Student: The target is the energy transducer TonB from Burkholderia.

Target sequence: MPSNTSQTQTQTQTQTQTQTQTQAAPAPATPRFVTHPECALVKPDYPPQSLRMGEHGTVLVELETDAGGSVVVARVVTGSGYPRLDAAAREAVLASRCASHVENGTQIAIRARAPITFNLDD

Starting minibinder: GIDFRRPDMQIVRADLILIRADGEYYAKVSFEVKYSAEDLAWLIHMKYFRGDDRERAIRRGRRYFERTLREARRHGQRVAVLRIRLN

Predicted starting complex, target first:
């Protein structure tokens, strides 16, 4: 047992209630969906082993950007049934960039979905 | 697949690219498709065509590429960006 017991010192959180609450900044909510973000999506390469094995399908990837348009989250919402294809699609989306999206003069973070279809004709 | 019947469909980019992977030749055909009525960034439709040699792969991929573009034109589409790399 590491003597790090821890981290569990119940360090008190007893912040004696001197709450100086400056309630200016709300926690960011999940970004809103935008129907046609201007994105330069990276197209995934077909993984070589997937080509050899004949794996194919569609991956639905959801992305989130920061306010400047950088993709900071990519997650597979619906997989193809093949983890290798799912990973390739997710990684490509994460490497993509979008133009900053502006509403009411303010750059905002956004959320969008991108279906990516891998097909092989032998 | 690409739903050419949707009036809000747009092919933004189309690629025909020769790929060599694992000692085999493939023609990679990809279309970036946008449906303006959807909450989607883009749909990426990729199809790879294997060939016993370079020319067979290219021929198979080009046939699909050109057929798909003809169908798009039949529905009033003009594709703004075409990229063909077969070297």

All structures and binding outcomes here are predictions, with no measurements behind them.

The first round is D22E, in a binder loop where Asp22 forms a salt bridge with target Arg52. Does it strengthen binding?

Tutor: No, predicted binding stays about the same. The longer glutamate rests against target Pro48 but loses the bridge, possibly an even trade. The starting design remains the parent, the best so far, on which the next replacement is made.

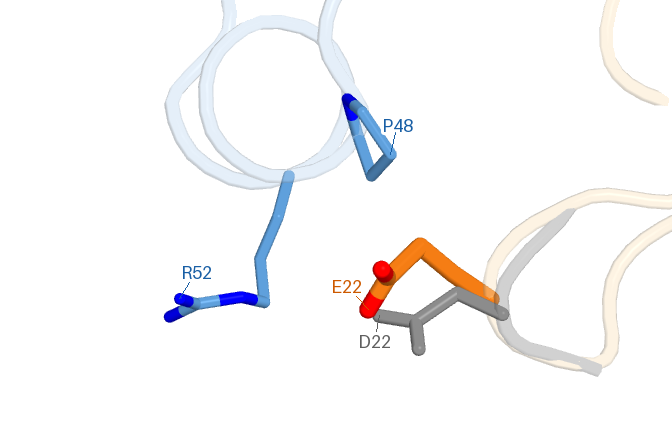
D22E beside target Pro48 and Arg52, with the old side chain gray, the new one orange and target residues blue. Each close-up shows one of several predicted models, with close polar atoms joined by dashes; the text goes by what most predictions agree on, which may be fewer bonds.

Student: Trp42, in the binder's third strand, lies against target Pro37, Glu38, Cys39 and Leu41. Is W42F a gain, a loss or neutral?

Tutor: A predicted gain, and it becomes the parent. Phe42 only grazes target Pro37, Cys39, Leu41, Ala114 and Pro115. The smaller ring may fit more easily, though these lighter contacts alone don't explain the improvement.

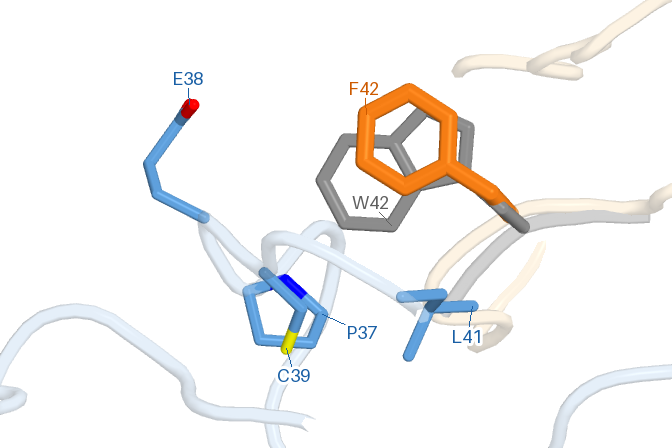
W42F with target Pro37, Glu38, Cys39 and Leu41.

Student: Tyr26, in the binder's second strand, contacts target Leu51 and Leu120. What does Y26I do to the strength of the complex?

Tutor: It greatly weakens the modelled complex, leaving no reliable binding position. Isoleucine is hydrophobic too, but probably lacks the reach to cover both leucines.

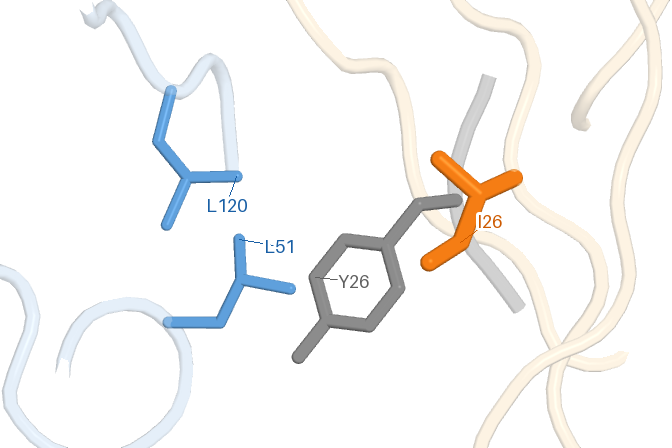
Y26I with target Leu51 and Leu120.

Student: Ala21, in the binder's first strand, just brushes target Leu51. Would you expect A21V to improve, impair or maintain binding?

Tutor: It likely improves binding, and joins W42F in the parent. Val21 nestles against target Pro48 and Leu51, so its extra methyl groups plausibly fill space beside this hydrophobic patch of helix.

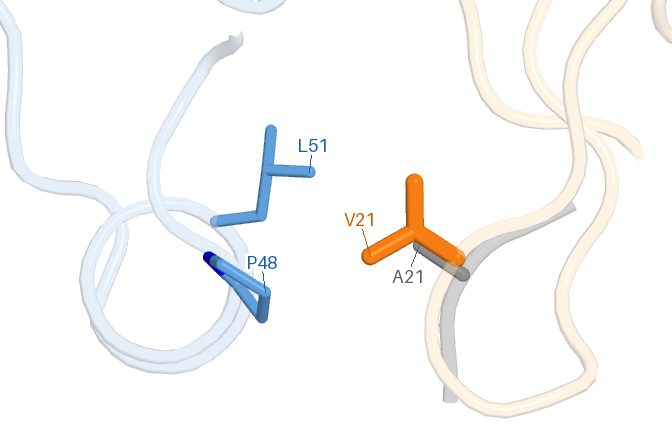
A21V with target Pro48 and Leu51.

Student: Binder Tyr48, in the third strand, leans on target Tyr46 and Leu51 and hydrogen-bonds to the backbone of that Tyr46. Its own backbone pairs with target Asn119 and Asp121. Does Y48R strengthen binding?

Tutor: No, predicted binding gets much weaker, and the binder cannot be placed with confidence. A flexible, charged arginine is probably a poor substitute for a ring against these largely nonpolar side chains.

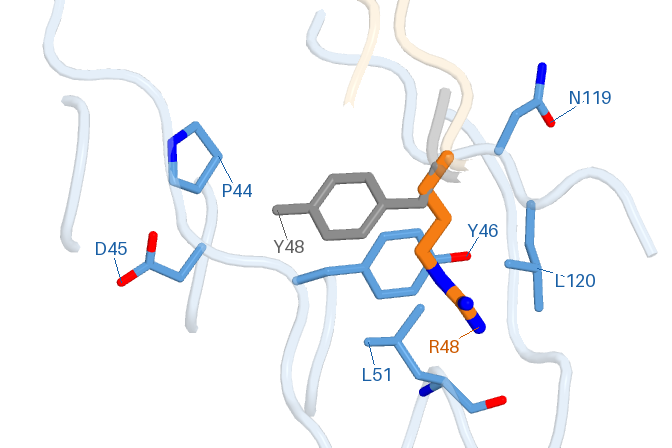
Y48R laid onto the parent's pose, near target Tyr46, Leu51, Asn119 and Leu120.

Student: Further along that strand, binder Arg50 hydrogen-bonds to the backbone of target Leu51. How would you label R50Y: gain, loss or neutral?

Tutor: A large predicted loss, with no dependable arrangement of the complex. The stiffer tyrosine may be unable to reproduce that bond, and it removes a positive charge near the target's acidic end.

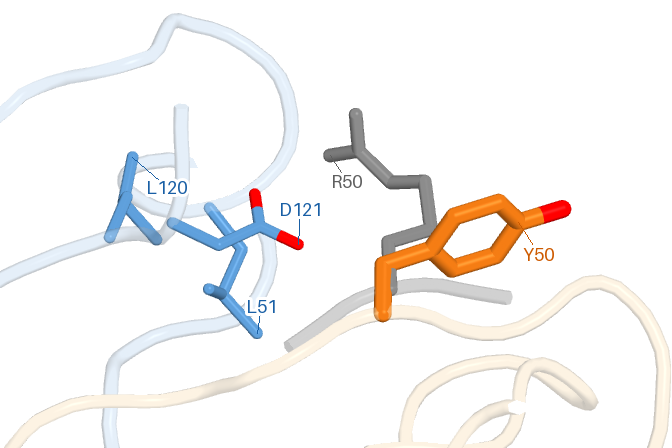
R50Y with target Leu51, Leu120 and Asp121.

Student: Lys28, in the binder's second strand, makes only glancing contact with target Lys43, Pro44 and Asp45. What does K28I do to the complex?

Tutor: It weakens it sharply in the prediction. Ile28 finds no lasting contact, and target Lys43 loses both its salt bridge to binder Glu32 and its packing with binder Ile44. The damage may therefore be indirect, through unsettled neighbours.

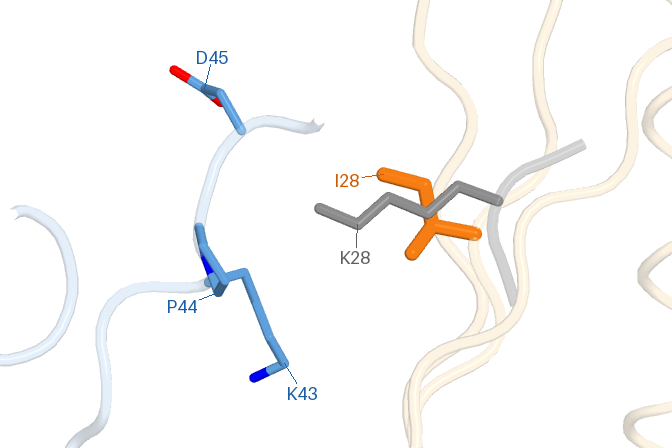
K28I with target Lys43, Pro44 and Asp45.

Student: Y48L removes the binder ring that meets target Tyr46 and Leu51. Do you estimate that it improves, impairs or maintains binding?

Tutor: It likely maintains binding, so the parent keeps tyrosine. Leu48 retains both contacts and the backbone pairing, but not the hydrogen bond to target Tyr46. Target Leu120 now touches binder Lys47 instead of Tyr26. This suggests that hydrophobic bulk matters more here than the hydroxyl.

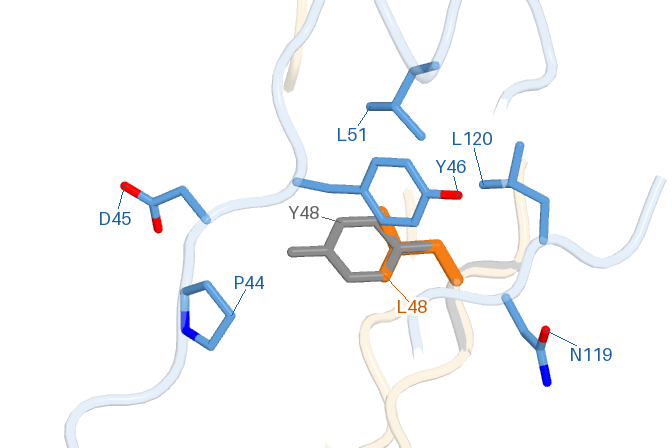
Y48L with target Tyr46, Leu51, Asn119 and Leu120.

Student: Glu32, in the binder's second strand, lies against target Lys43 and forms a salt bridge with it. Does E32R strengthen binding?

Tutor: No, computed binding is far weaker, and no trustworthy pose emerges. Reversing the charge probably turns attraction into repulsion, especially with binder Arg13 already near that lysine.

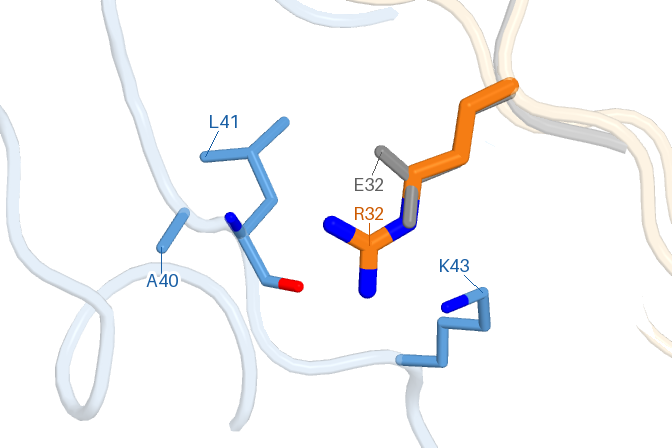
E32R laid onto the parent's pose, near target Ala40, Leu41 and Lys43.

Student: Binder Tyr35, also in the second strand, skims target His36. Is Y35L a gain, a loss or neutral?

Tutor: A predicted gain, carried forward with W42F and A21V. Leu35 still hardly reaches target His36, but binder Ser36 exchanges its backbone hydrogen bond to that histidine for another hydrogen bond to it. Binder Phe42 also settles against target Pro37 and pairs backbones with target Arg113. The benefit may come from how the neighbouring stretch sits.

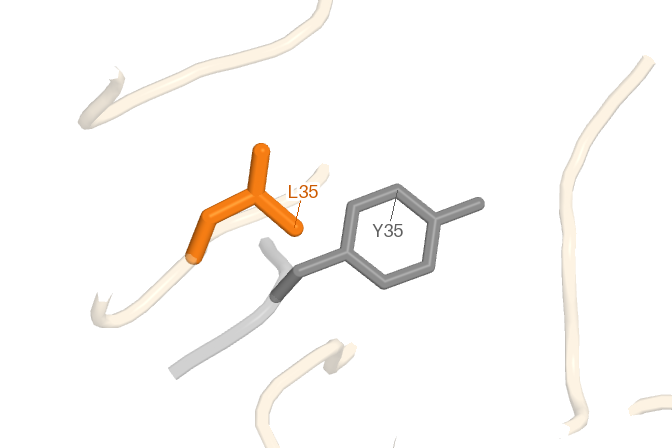
Y35L, with no target residue close enough to be drawn.

Student: This round tries D22E on the new parent, where binder Asp22 again bridges to target Arg52. What does it do to the strength of the complex?

Tutor: Nothing notable is predicted, so aspartate stays. This time Glu22 keeps the bridge while reaching target Pro48, but the backbone bond between binder Phe42 and target Arg113 disappears. Either acid seems acceptable in this loop.

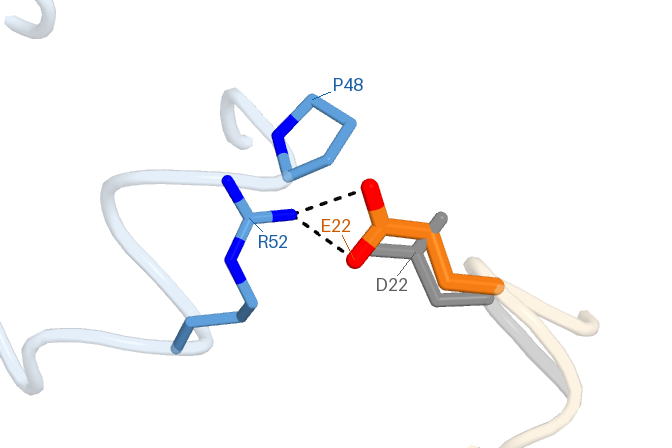
D22E with target Pro48 and Arg52.

Student: Y48S puts a small polar residue where the binder's tyrosine spans target Tyr46 and Leu51. Should it improve, impair or maintain binding?

Tutor: It is expected to impair binding severely. Ser48 keeps the backbone pairing and touches target Tyr46, but loses the hydrogen bond to it and the contact with target Leu51. Binder Phe42 lets go of target Pro37 and Arg113, and the latter pairs with binder Asp39. Taken with leucine and arginine, serine suggests that this position needs a sizeable hydrophobic side chain.

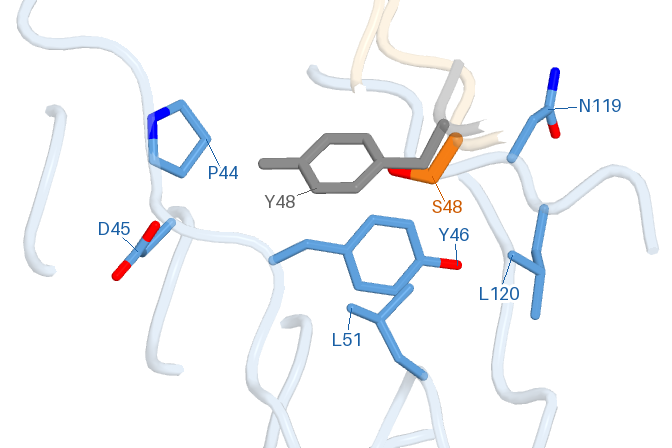
Y48S with target Tyr46, Leu51, Asn119 and Leu120.

Student: Arg60, in the binder's helix, is only just in contact with target Asp121 and Asp122. Does R60K strengthen binding?

Tutor: No, modelled binding is about the same, and the parent stands. Lys60 forms a salt bridge with target Asp121, while binder Arg50 loses its backbone bond to that residue. Target Leu120 again swaps binder Tyr26 for Lys47. These changes may cancel out.

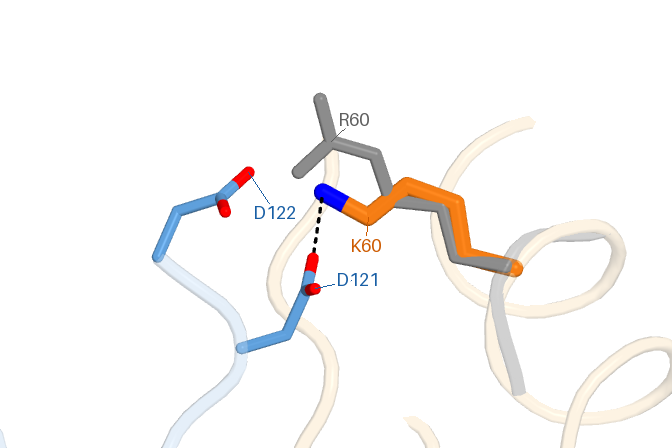
R60K with target Asp121 and Asp122.

Student: Asp15, in the binder's first strand, has a salt bridge to target Lys43. Would you call D15E a gain, a loss or neutral?

Tutor: Neutral in the prediction, and it is not kept. Glu15 preserves the bridge, so charge probably matters more than length. Binder Leu35 takes over from Ser36 in hydrogen-bonding to target His36, binder His45 meets target Thr117, and binder Phe42 loses its bond to target Arg113.

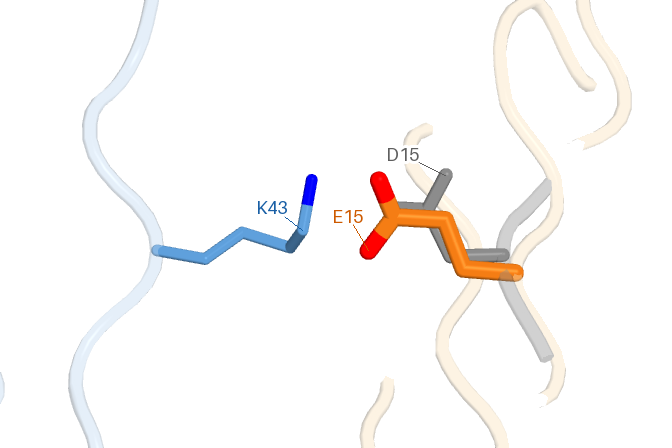
D15E with target Lys43.

Student: Leu40, in a binder loop, rests on target Arg113 and Pro115. What does L40K do to the complex?

Tutor: It weakens the computed complex greatly. Lys40 shifts to target Phe33 and Thr35. Binder Ala41 loses its contact with target Pro37 and its backbone bond to target Arg113, and binder Ser36 loses its bond to target His36. New packing on target Arg113 and Ala114 apparently cannot compensate, which suggests that leucine anchors this loop.

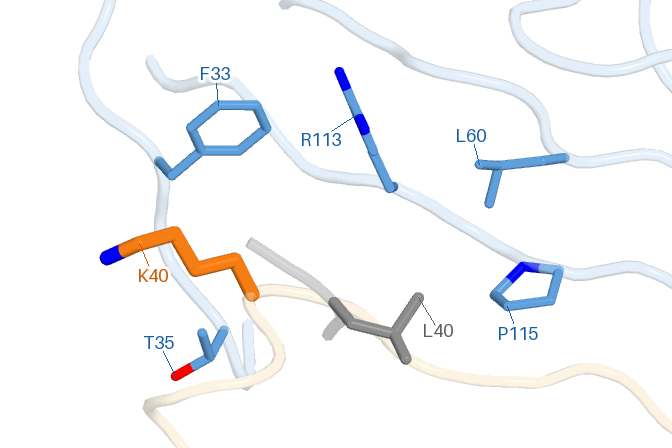
L40K with target Phe33, Thr35, Arg113 and Pro115.

Student: His45, in the binder's third strand, lightly touches target Thr117 and Asn119. Is H45N expected to improve, impair or maintain binding?

Tutor: It likely maintains binding, leaving the parent unchanged. Asn45 only grazes target Thr117, and binder Phe42 loses its backbone bond to target Arg113. The side chain at binder position 45 seems to contribute little.

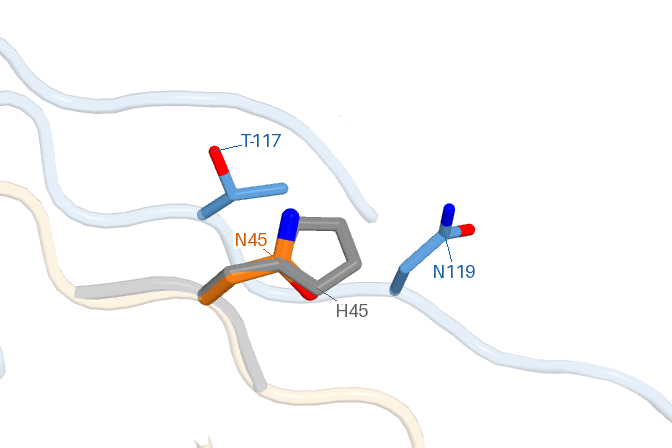
H45N with target Thr117 and Asn119.

Student: Which design comes out best overall?

Tutor: The one carrying A21V/Y35L/W42F. It is predicted to bind far better than the start, with a confidently modelled interface.

Final sequence: GIDFRRPDMQIVRADLILIRVDGEYYAKVSFEVKLSAEDLAFLIHMKYFRGDDRERAIRRGRRYFERTLREARRHGQRVAVLRIRLN

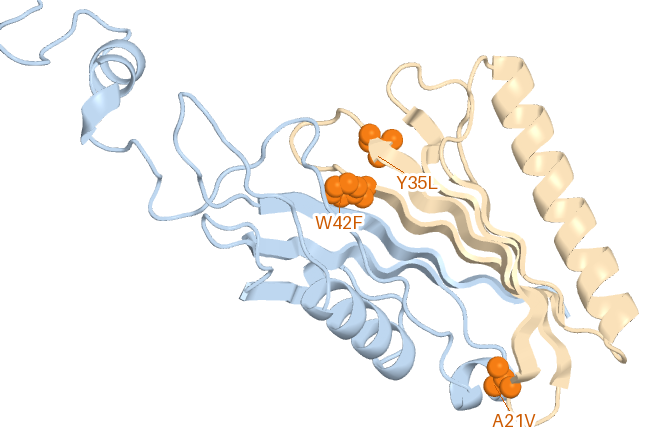
The whole final complex, with the target pale blue, the binder pale orange and the changed side chains of binder Val21, Leu35 and Phe42 as orange spheres.

Student: So what does this target want from a binder?

Tutor: The predictions favor a binder strand that pairs backbones with the target from Arg113 to Asp121, using binder residues 41, 42, 44, 46, 48 and 50. Binder Ile44 and Met46 add hydrophobic packing along it, though neither is varied here.

On the binder, they favor tyrosine or leucine at 48, tyrosine at 26 and valine at 21, all gathered around target Leu51. They also favor leucine at 40 against target Arg113 and Pro115, phenylalanine over tryptophan at 42, and leucine over tyrosine at 35. Acids at binder positions 15 and 32 suit target Lys43, and binder Lys28 and Arg50 are worth keeping.

They disfavor a positive charge at binder positions 32, 40 or 48, a small polar residue at 48, isoleucine at 26 or 28, and tyrosine at 50. The conservative replacements at 15, 22, 45 and 60 make little predicted difference.